# Fitting an antibody to a helical patch on an Aureitalea marina RNA-binding protein

Oily side chains gain from being buried, while charged ones pay for leaving water unless they find a partner. The site on this RNA-binding protein from Aureitalea marina asks an antibody to handle both, since its helices put valines and leucines beside lysines and glutamates. All structures and binding effects here are computed, not measured.

The target sequence, possibly one domain of the protein: MAKRKRSEQSMGDALNEILGKGPLSRGLDKVRVAEAWNAVMGPAIEKYTDRIYLENQTLYVSLSSSVLREELSYGREKIVRLLNEQLEKELVKELVLR

The starting antibody Fv: VH: EVQLVQSGAELKKPGESLKISCKASGYSFITYLSVWVRQMPGEGLEWMGSIYPLDSDTRYSLSFEGRVTFSVDKSTTTAYLQWSSLKVSDSAIYYCARGDSLIYALLYLDPWGQGTLVTVSS VL: DIVMTQSPSSLSASVGDRVTITCRASQSIGKYLNWYQQKPGKAPKVLIYAASRLQSGIPSRFSGSGSGSHFTLTISSLQPEDFATYYCQEVNLNLRFTFGQGTKVEIK

Co-folded model of the target and the binder:
């Protein structure tokens, strides 16, 4: 009883990982997005990037400089396009600068 | 209008000190990279180094490290290039330029200042 | 430091000719390469950035290609106003901007 039900859930979990829907795939996407941010934005911006995380196709970036955050806000759409180009997939729909 | 206006031509003797300026206007001076480029008479462009005004992070070309000093004044939005002891071989045109994008993947130098002619002769 | 080497150092061509200038980096620089034009007595201006992106206001006869360590600038049909010196320039992760030695283009 319990083993059979756990086995079916384990099968479903494995299928989700293969299809890119599981925790492992989402964790890899978060790492890949952070790497893409550093590649696209470069060392000067990387130095001021405190935290990056992706949730529901929204990329949240915490910047330690308010002047830099303001200046980058004018280029949000361009940054999103370049990040997805770097990633070779549409992982990011929106950029939020904090 | 985004502009870089450099200080005027200099006629100096070997061993003298010099500080030339690059006044920026029309953009957020402290968030964009400032770059210095030398062009000796009849020669190509040489990257001398860069300074990030926000934190004064400074990178020198190996050829110029220890030979020049970069600085910025955030209140006057001005970048400076300085020699403690000029040589005849320092005779050149010196340009300042802005790294025109915060997005590194698209970064190039624009605008450029008009150049400052420095002539060092005995 | 990365060394940027241009070929040729100079060339002469006629109006209407196709001109190709090459730039080689001593290390891979991805697509982080720019092309500038400089006319006598003037500051340089950018033509091409990120290896192949044409700057706004630059005629479409200019194009760039390449990645890694080998890059080209092409002028598809040389015009009299294209008499100038052309420079490639790398942008590396340490905020360095090394230029090639330049290619002087003379109109016959």
């Amino acid at each position: 009883m319990a083993k059979r039900k756990r086995s079916e859930q384990s099968m479903g979990d494995a299928l989700n990982e293969i299809l890119g829907k599981g925790p492992l795939s989402r964790g890899l996407d978060k790492v890949r997005v952070a790497e893409a941010w550093n590649a696209v934005m470069g060392p000067a911006i990387e130095k001021y990037t405190d935290r990056i995380y992706l949730e529901n196709q929204t990329l949240y970036v915490s910047l330690s400089s308010s002047v830099l955050r303001e200046e980058l806000s004018y280029g949000r759409e361009k940054i999103v396009r370049l990040l997805n180009e770097q990633l070779e997939k549409e992982l990011v729909k929106e950029l939020v600068l904090r | 209008e985004v502009q870089l206006v450099q200080s005027g031509a200099e006629l100096k003797k070997p061993g003298e000190s010099l500080k030339i300026s690059c006044k920026a206007s029309g953009y957020s001076f402290i968030t964009y990279l400032s770059v210095w480029v030398r062009q000796m008479p009849g020669e190509g462009l040489e990257w001398m180094g860069s300074i990030y005004p926000l934190d004064s992070d400074t990178r020198y070309s190996l050829s110029f490290e220890g030979r020049v000093t970069f600085s910025v004044d955030k209140s006057t939005t001005t970048a400076y290039l300085q020699w403690s002891s000029l040589k005849v071989s320092d005779s050149a045109i010196y340009y300042c330029a802005r790294g025109d994008s915060l997005i590194y993947a698209l970064l190039y130098l624009d605008p450029w200042g008009q150049g400052t002619l420095v002539t060092v002769s005995s | 430091d990365i060394v940027m080497t241009q070929s040729p150092s100079s060339l002469s061509a006629s109006v209407g000719d196709r001109v190709t200038i090459t730039c080689r980096a001593s290390q891979s620089i991805g697509k982080y390469l720019n092309w500038y034009q400089q006319k006598p007595g003037k500051a340089p201006k950018v033509l091409i950035y990120a290896a192949s992106r044409l700057q706004s206001g630059i005629p479409s006869r200019f194009s760039g290609s390449g990645s890694g360590s080998h890059f080209t600038l092409t002028i598809s049909s040389l015009q009299p106003e294209d008499f100038a010196t052309y420079y490639c320039q790398e942008v590396n992760l340490n905020l360095r901007f090394t230029f090639g030695q330049g290619t002087k283009v003379e109109i016959k």

Numbering runs sequentially along each chain. Antibody residues carry VH or VL, and other residues belong to the target. Each step is compared with the working design, the best so far.

## 1. VH positions 52 and 103

Changing Y to K at VH position 52 and I to Q at VH position 103 gives a design predicted to bind much more weakly. VH Y52, in CDR-H2, rests on A44, while VH I103, in CDR-H3, nestles among M41, K78, I79 and L82. The variant cannot be placed reliably, so its contacts are unknown. Polar glutamine seems ill suited to that oily cluster, but either change could be responsible.

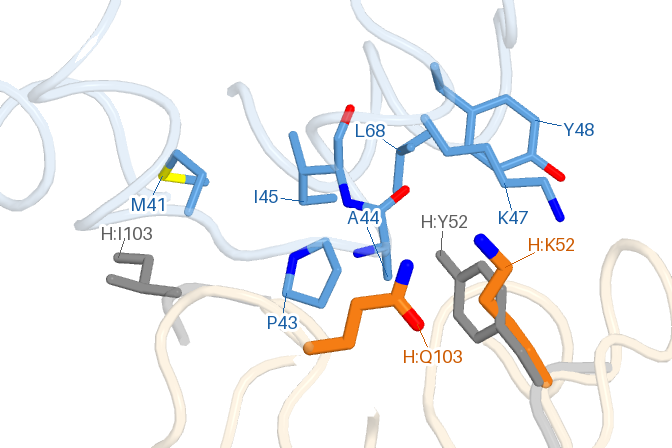
VH Y52 to K and VH I103 to Q, laid onto the earlier pose near M41, A44 and K47, with old side chains gray, new ones orange and target residues blue. Each close-up shows one of several predicted models, with close polar atoms joined by dashes; the text follows the consensus of the predictions, so the two can differ.

## 2. VH position 31

With T to Y at VH position 31, predicted binding is much weaker. The ring touches V67 and L68 just as threonine does, but VH I30 leaves V67, VH I103 leaves K78, and VH D55 loses its hydrogen bond to Y48. The extra bulk in CDR-H1 probably unsettles the wider fit.

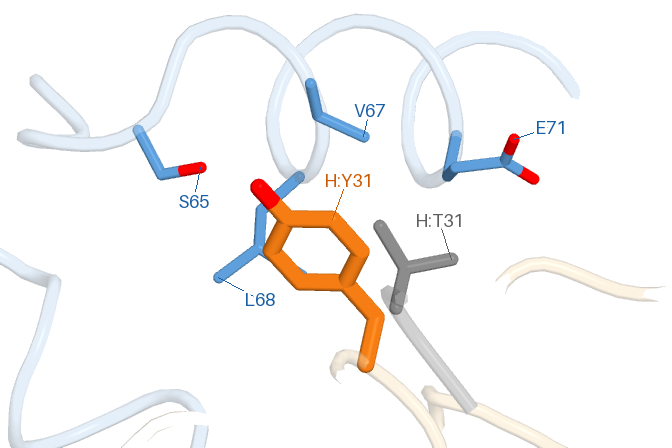
VH T31 to Y beside V67 and L68.

## 3. VH position 32

Y to A at VH position 32 is predicted to bind more weakly. Tyrosine lies against E71 and hydrogen-bonds to it, whereas alanine makes no lasting contact. The acid likely benefits from a donor long enough to reach it.

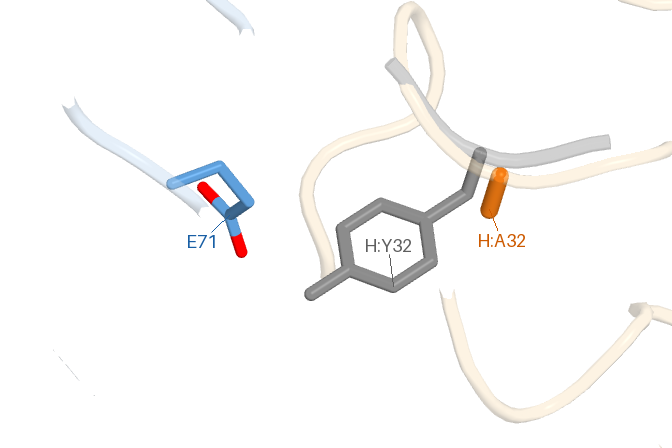
VH Y32 to A near E71.

## 4. VL position 32

The variant with Y to H at VL position 32 is predicted to bind more tightly and becomes the working design. This CDR-L1 tyrosine hydrogen-bonds to the A39 backbone, while histidine has no stable target contact. Elsewhere, VH Y104 gains a backbone hydrogen bond with M41, though it slips off P43 and VH Y52 loosens from A44. Perhaps the smaller ring lets CDR-H3 settle differently.

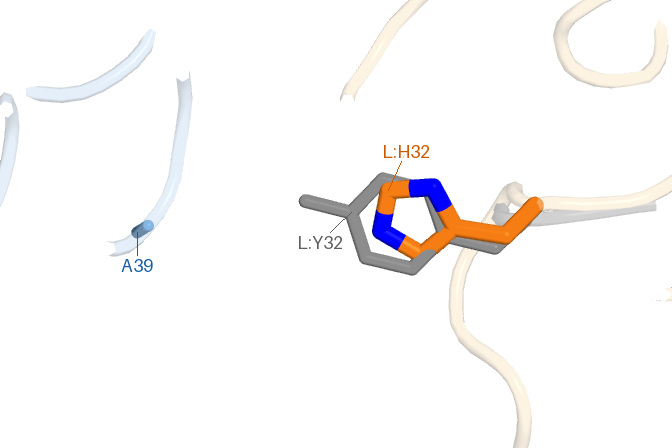
VL Y32 to H near A39.

## 5. VH position 104

After Y to P at VH position 104, the antibody is predicted to bind much more weakly. The tyrosine covers M41 and G42, and its backbone hydrogen-bonds with those of V40 and M41. Proline keeps only the packing on M41, and the neighboring bond from VH A105 to V40 also disappears. Proline's rigidity and missing amide hydrogen plausibly disrupt this pairing, and the aromatic ring is lost too.

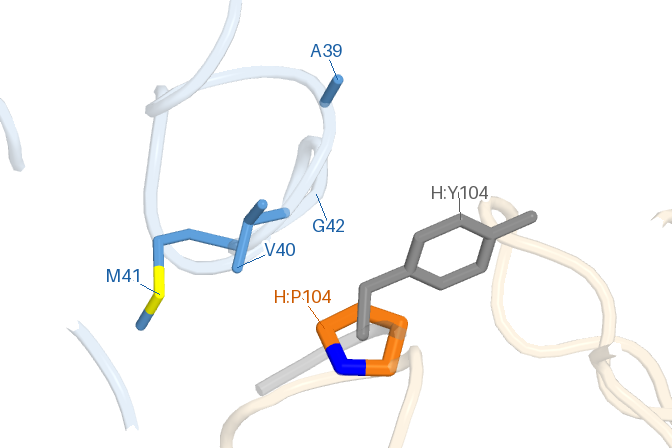
VH Y104 to P beside V40, M41 and G42.

## 6. VH position 105

Next door, A to P at VH position 105 is also predicted to bind much more weakly. Proline still touches V40 but lacks alanine's backbone hydrogen bond to it, and the bond from VH Y104 to M41 goes as well. This stretch appears to need an available backbone NH.

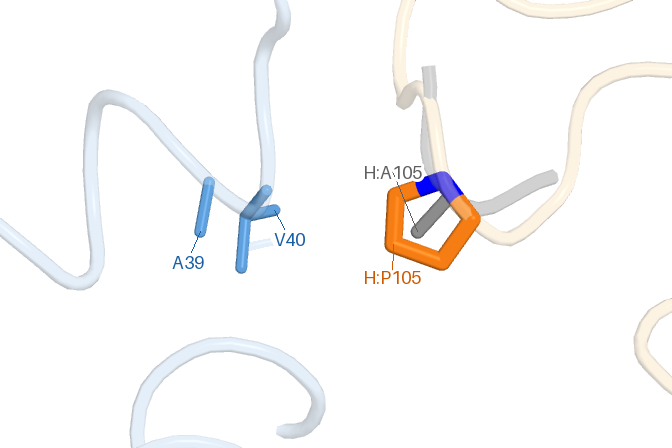
VH A105 to P beside A39 and V40.

## 7. VL position 93

L to Y at VL position 93 is predicted to bind more tightly, and it is carried forward. In CDR-L3, leucine only grazes P43. Tyrosine spreads over N38, G42 and P43, and hydrogen-bonds to E46 and the N38 backbone. A flat ring probably suits this spot because glycine leaves the surface open and proline offers a face to lie against.

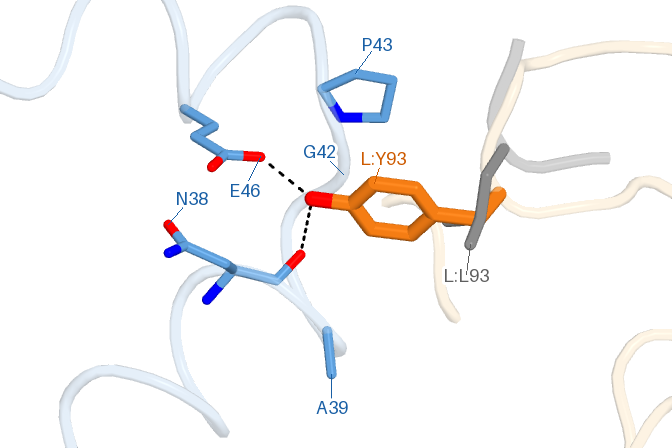
VL L93 to Y among N38, G42, P43 and E46.

## 8. VH position 28

S to N at VH position 28 leaves predicted binding about the same and is not kept. Serine skims V67 and E71, while asparagine hydrogen-bonds to E71. The new bond may only repay the cost of displacing water.

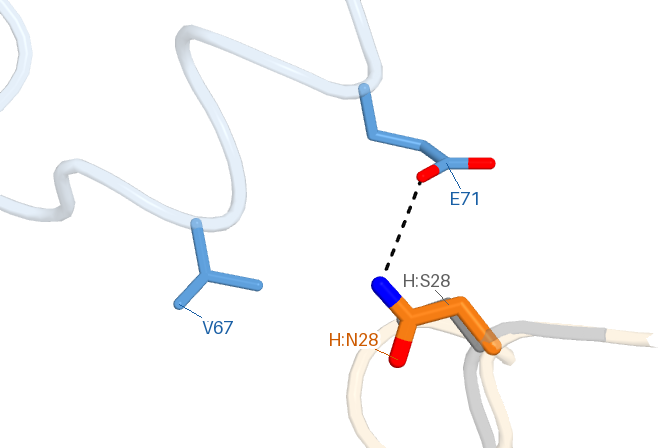
VH S28 to N near V67 and E71.

## 9. VH positions 52 and 103

Y to D at VH position 52, paired with I to L at VH position 103, is predicted to bind much more weakly. Aspartate replaces a loosely touching tyrosine and forms a salt bridge with K47. Leucine keeps M41 and I79 but loses isoleucine's contacts with V40 and L82. Branching may matter in that cluster, though the two changes cannot be separated.

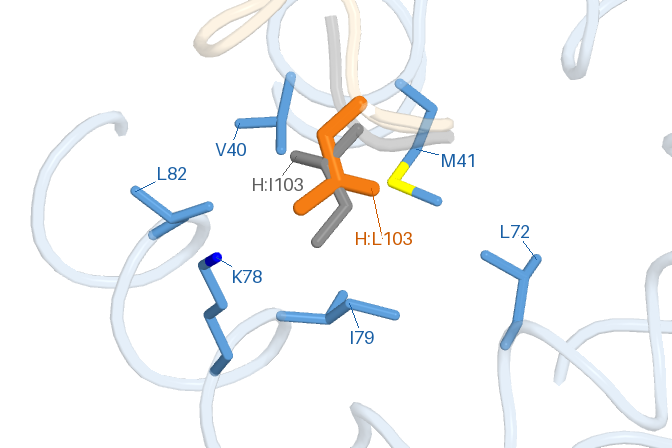
VH I103 to L among V40, M41, I79 and L82.

## 10. VL position 91

Predicted binding hardly moves with V to Y at VL position 91, so valine stays. Neither residue holds a contact with the target. VH Y104 regains P43 but loses its backbone bond with M41, possibly an even trade.

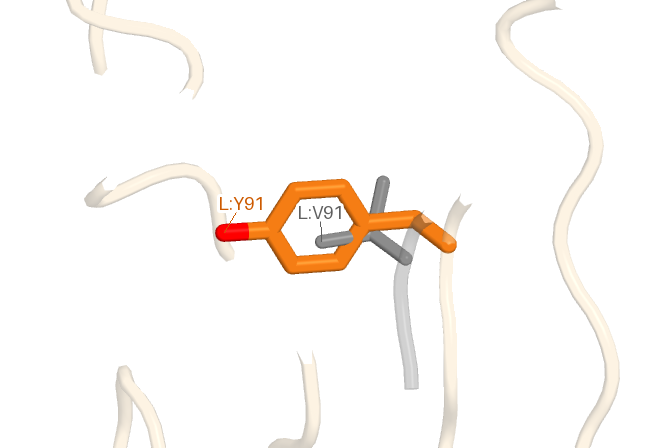
VL V91 to Y, with no target residue close enough to draw.

## 11. VH position 104

Y to S at VH position 104 gives a variant predicted to bind much more weakly. The backbone bonds with V40 and M41 survive, but contact with G42 goes, and VL Y93 loses its bond to N38. VL R53 also ends up near the like-charged R81. Backbone pairing alone seems insufficient, and the tyrosine ring may support the surrounding interface.

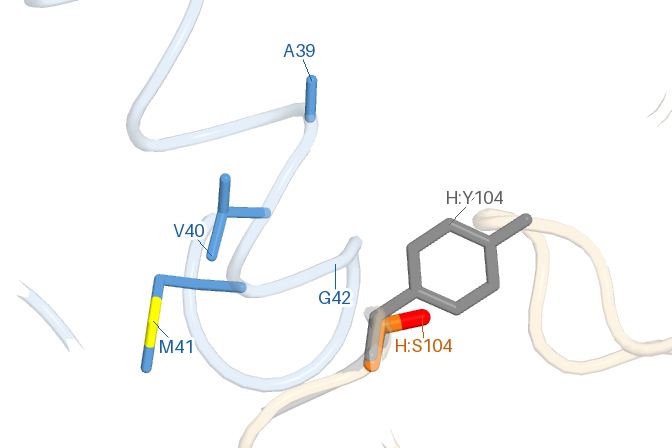
VH Y104 to S beside V40, M41 and G42.

## 12. VH positions 32 and 54

Combining Y to T at VH position 32 with L to Q at VH position 54 yields much weaker predicted binding. Threonine gives up tyrosine's hold on E71. Glutamine keeps leucine's contact with Y48 and hydrogen-bonds to S65, but loses L68, as does VH L102. Step 3 suggests that losing the tyrosine contributes, and uncovering oily L68 may add to the cost.

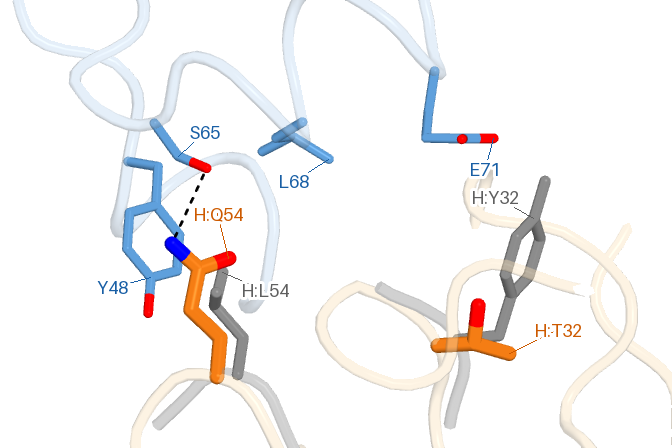
VH Y32 to T and VH L54 to Q near Y48, S65, L68 and E71.

## 13. VH position 104 and VL position 93

With Y to R at VH position 104 and Y to A at VL position 93, the design is predicted to bind much more weakly. Arginine preserves the backbone pairing and adds a bond to the A39 backbone, but stops packing on M41. Alanine merely brushes P43, abandoning N38, G42 and E46. Earlier steps suggest both rings matter, though their shares here are unknown.

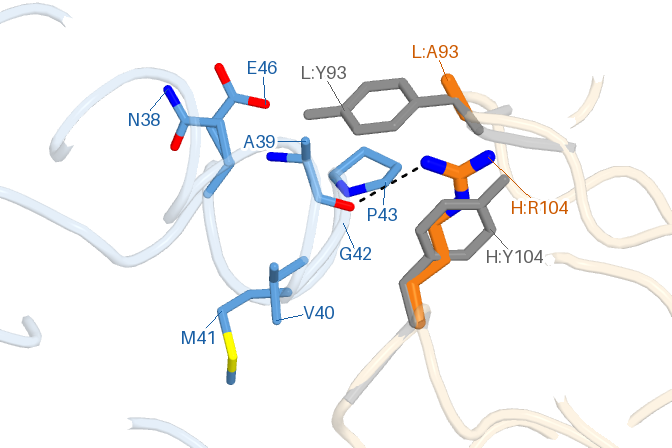
VH Y104 to R and VL Y93 to A around N38, A39, M41, G42 and P43.

## 14. VL position 93

Y to F at VL position 93 makes little difference to predicted binding, and tyrosine remains. Phenylalanine still covers N38, G42 and P43 but has no hydroxyl for hydrogen bonding. The gain in step 7 therefore seems to come mainly from the ring.

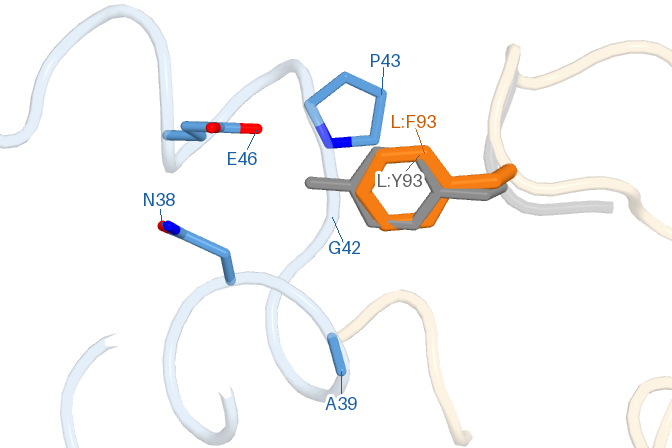
VL Y93 to F among N38, G42, P43 and E46.

## 15. VH position 31

T to G at VH position 31 is predicted to bind about as tightly and is not adopted. Threonine's contacts with V67 and L68 become faint, while VH S28 settles against E71. Taken with step 2, this suggests the position tolerates shrinking better than added bulk.

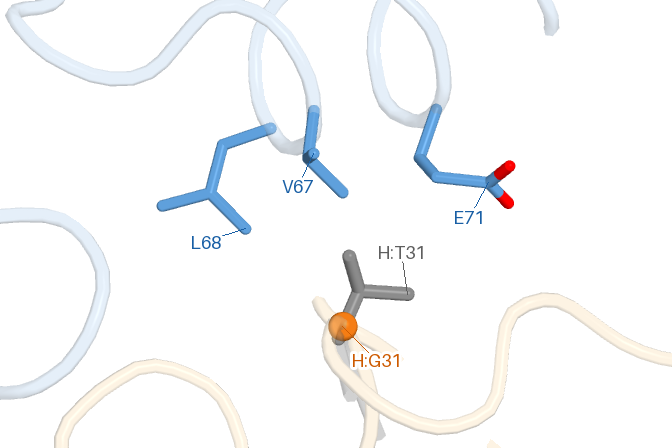
VH T31 to G near V67, L68 and E71.

## 16. VH positions 52 and 100

Y to R at VH position 52, together with D to A at VH position 100, is predicted to bind more tightly, and both changes are kept. Arginine packs on A44, which tyrosine only skims, but brings its positive charge close to K47. Neither residue at VH position 100, in CDR-H3, engages the target consistently. The contacts do not clearly explain the gain, and neither change can claim it alone.

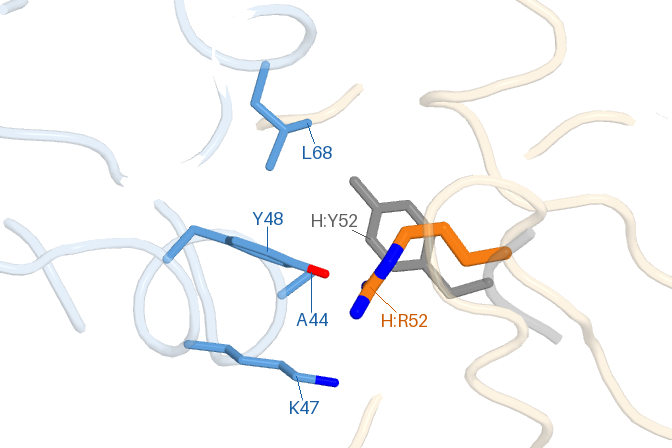
VH Y52 to R near A44, K47, Y48 and L68.

## The resulting design

The best design overall comes from step 16 and carries VH R52, VH A100, VL H32 and VL Y93. It is predicted to bind much more tightly than the starting antibody, with a confidently modelled interface.

Its sequences: VH: EVQLVQSGAELKKPGESLKISCKASGYSFITYLSVWVRQMPGEGLEWMGSIRPLDSDTRYSLSFEGRVTFSVDKSTTTAYLQWSSLKVSDSAIYYCARGASLIYALLYLDPWGQGTLVTVSS VL: DIVMTQSPSSLSASVGDRVTITCRASQSIGKHLNWYQQKPGKAPKVLIYAASRLQSGIPSRFSGSGSGSHFTLTISSLQPEDFATYYCQEVNYNLRFTFGQGTKVEIK

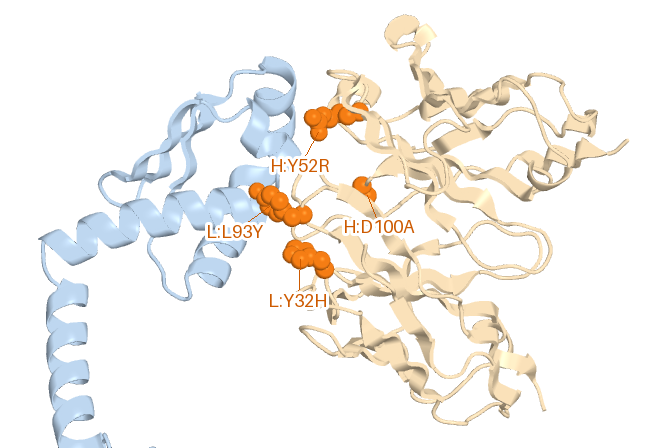
The final complex, with the target pale blue, the antibody pale orange and side chains that differ from the start as orange spheres.

## What this target wants

The predictions favor a CDR-H3 that pairs its backbone with V40 and M41, using tyrosine at VH 104 and alanine at VH 105. Beside it, they favor an aromatic ring at VL 93 over G42 and P43, with the hydroxyl optional. Tyrosine at VH 32 suits E71, VH 31 can stay small, and histidine is preferred to tyrosine at VL 32. Arginine at VH 52 and alanine at VH 100 are supported only as a pair.

In the final model, VH L54, L102, I103 and L106 cover the oily surface around L68, L72, I79 and L82, while VH D55 and VL R53 form salt bridges with K47 and E85. None of these is tested alone.

The predictions argue against proline at VH 104 or 105, bulk at VH 31, and stripping the rings from VH 32 or 104. At this site, a new hydrogen bond or salt bridge does not by itself mean tighter predicted binding.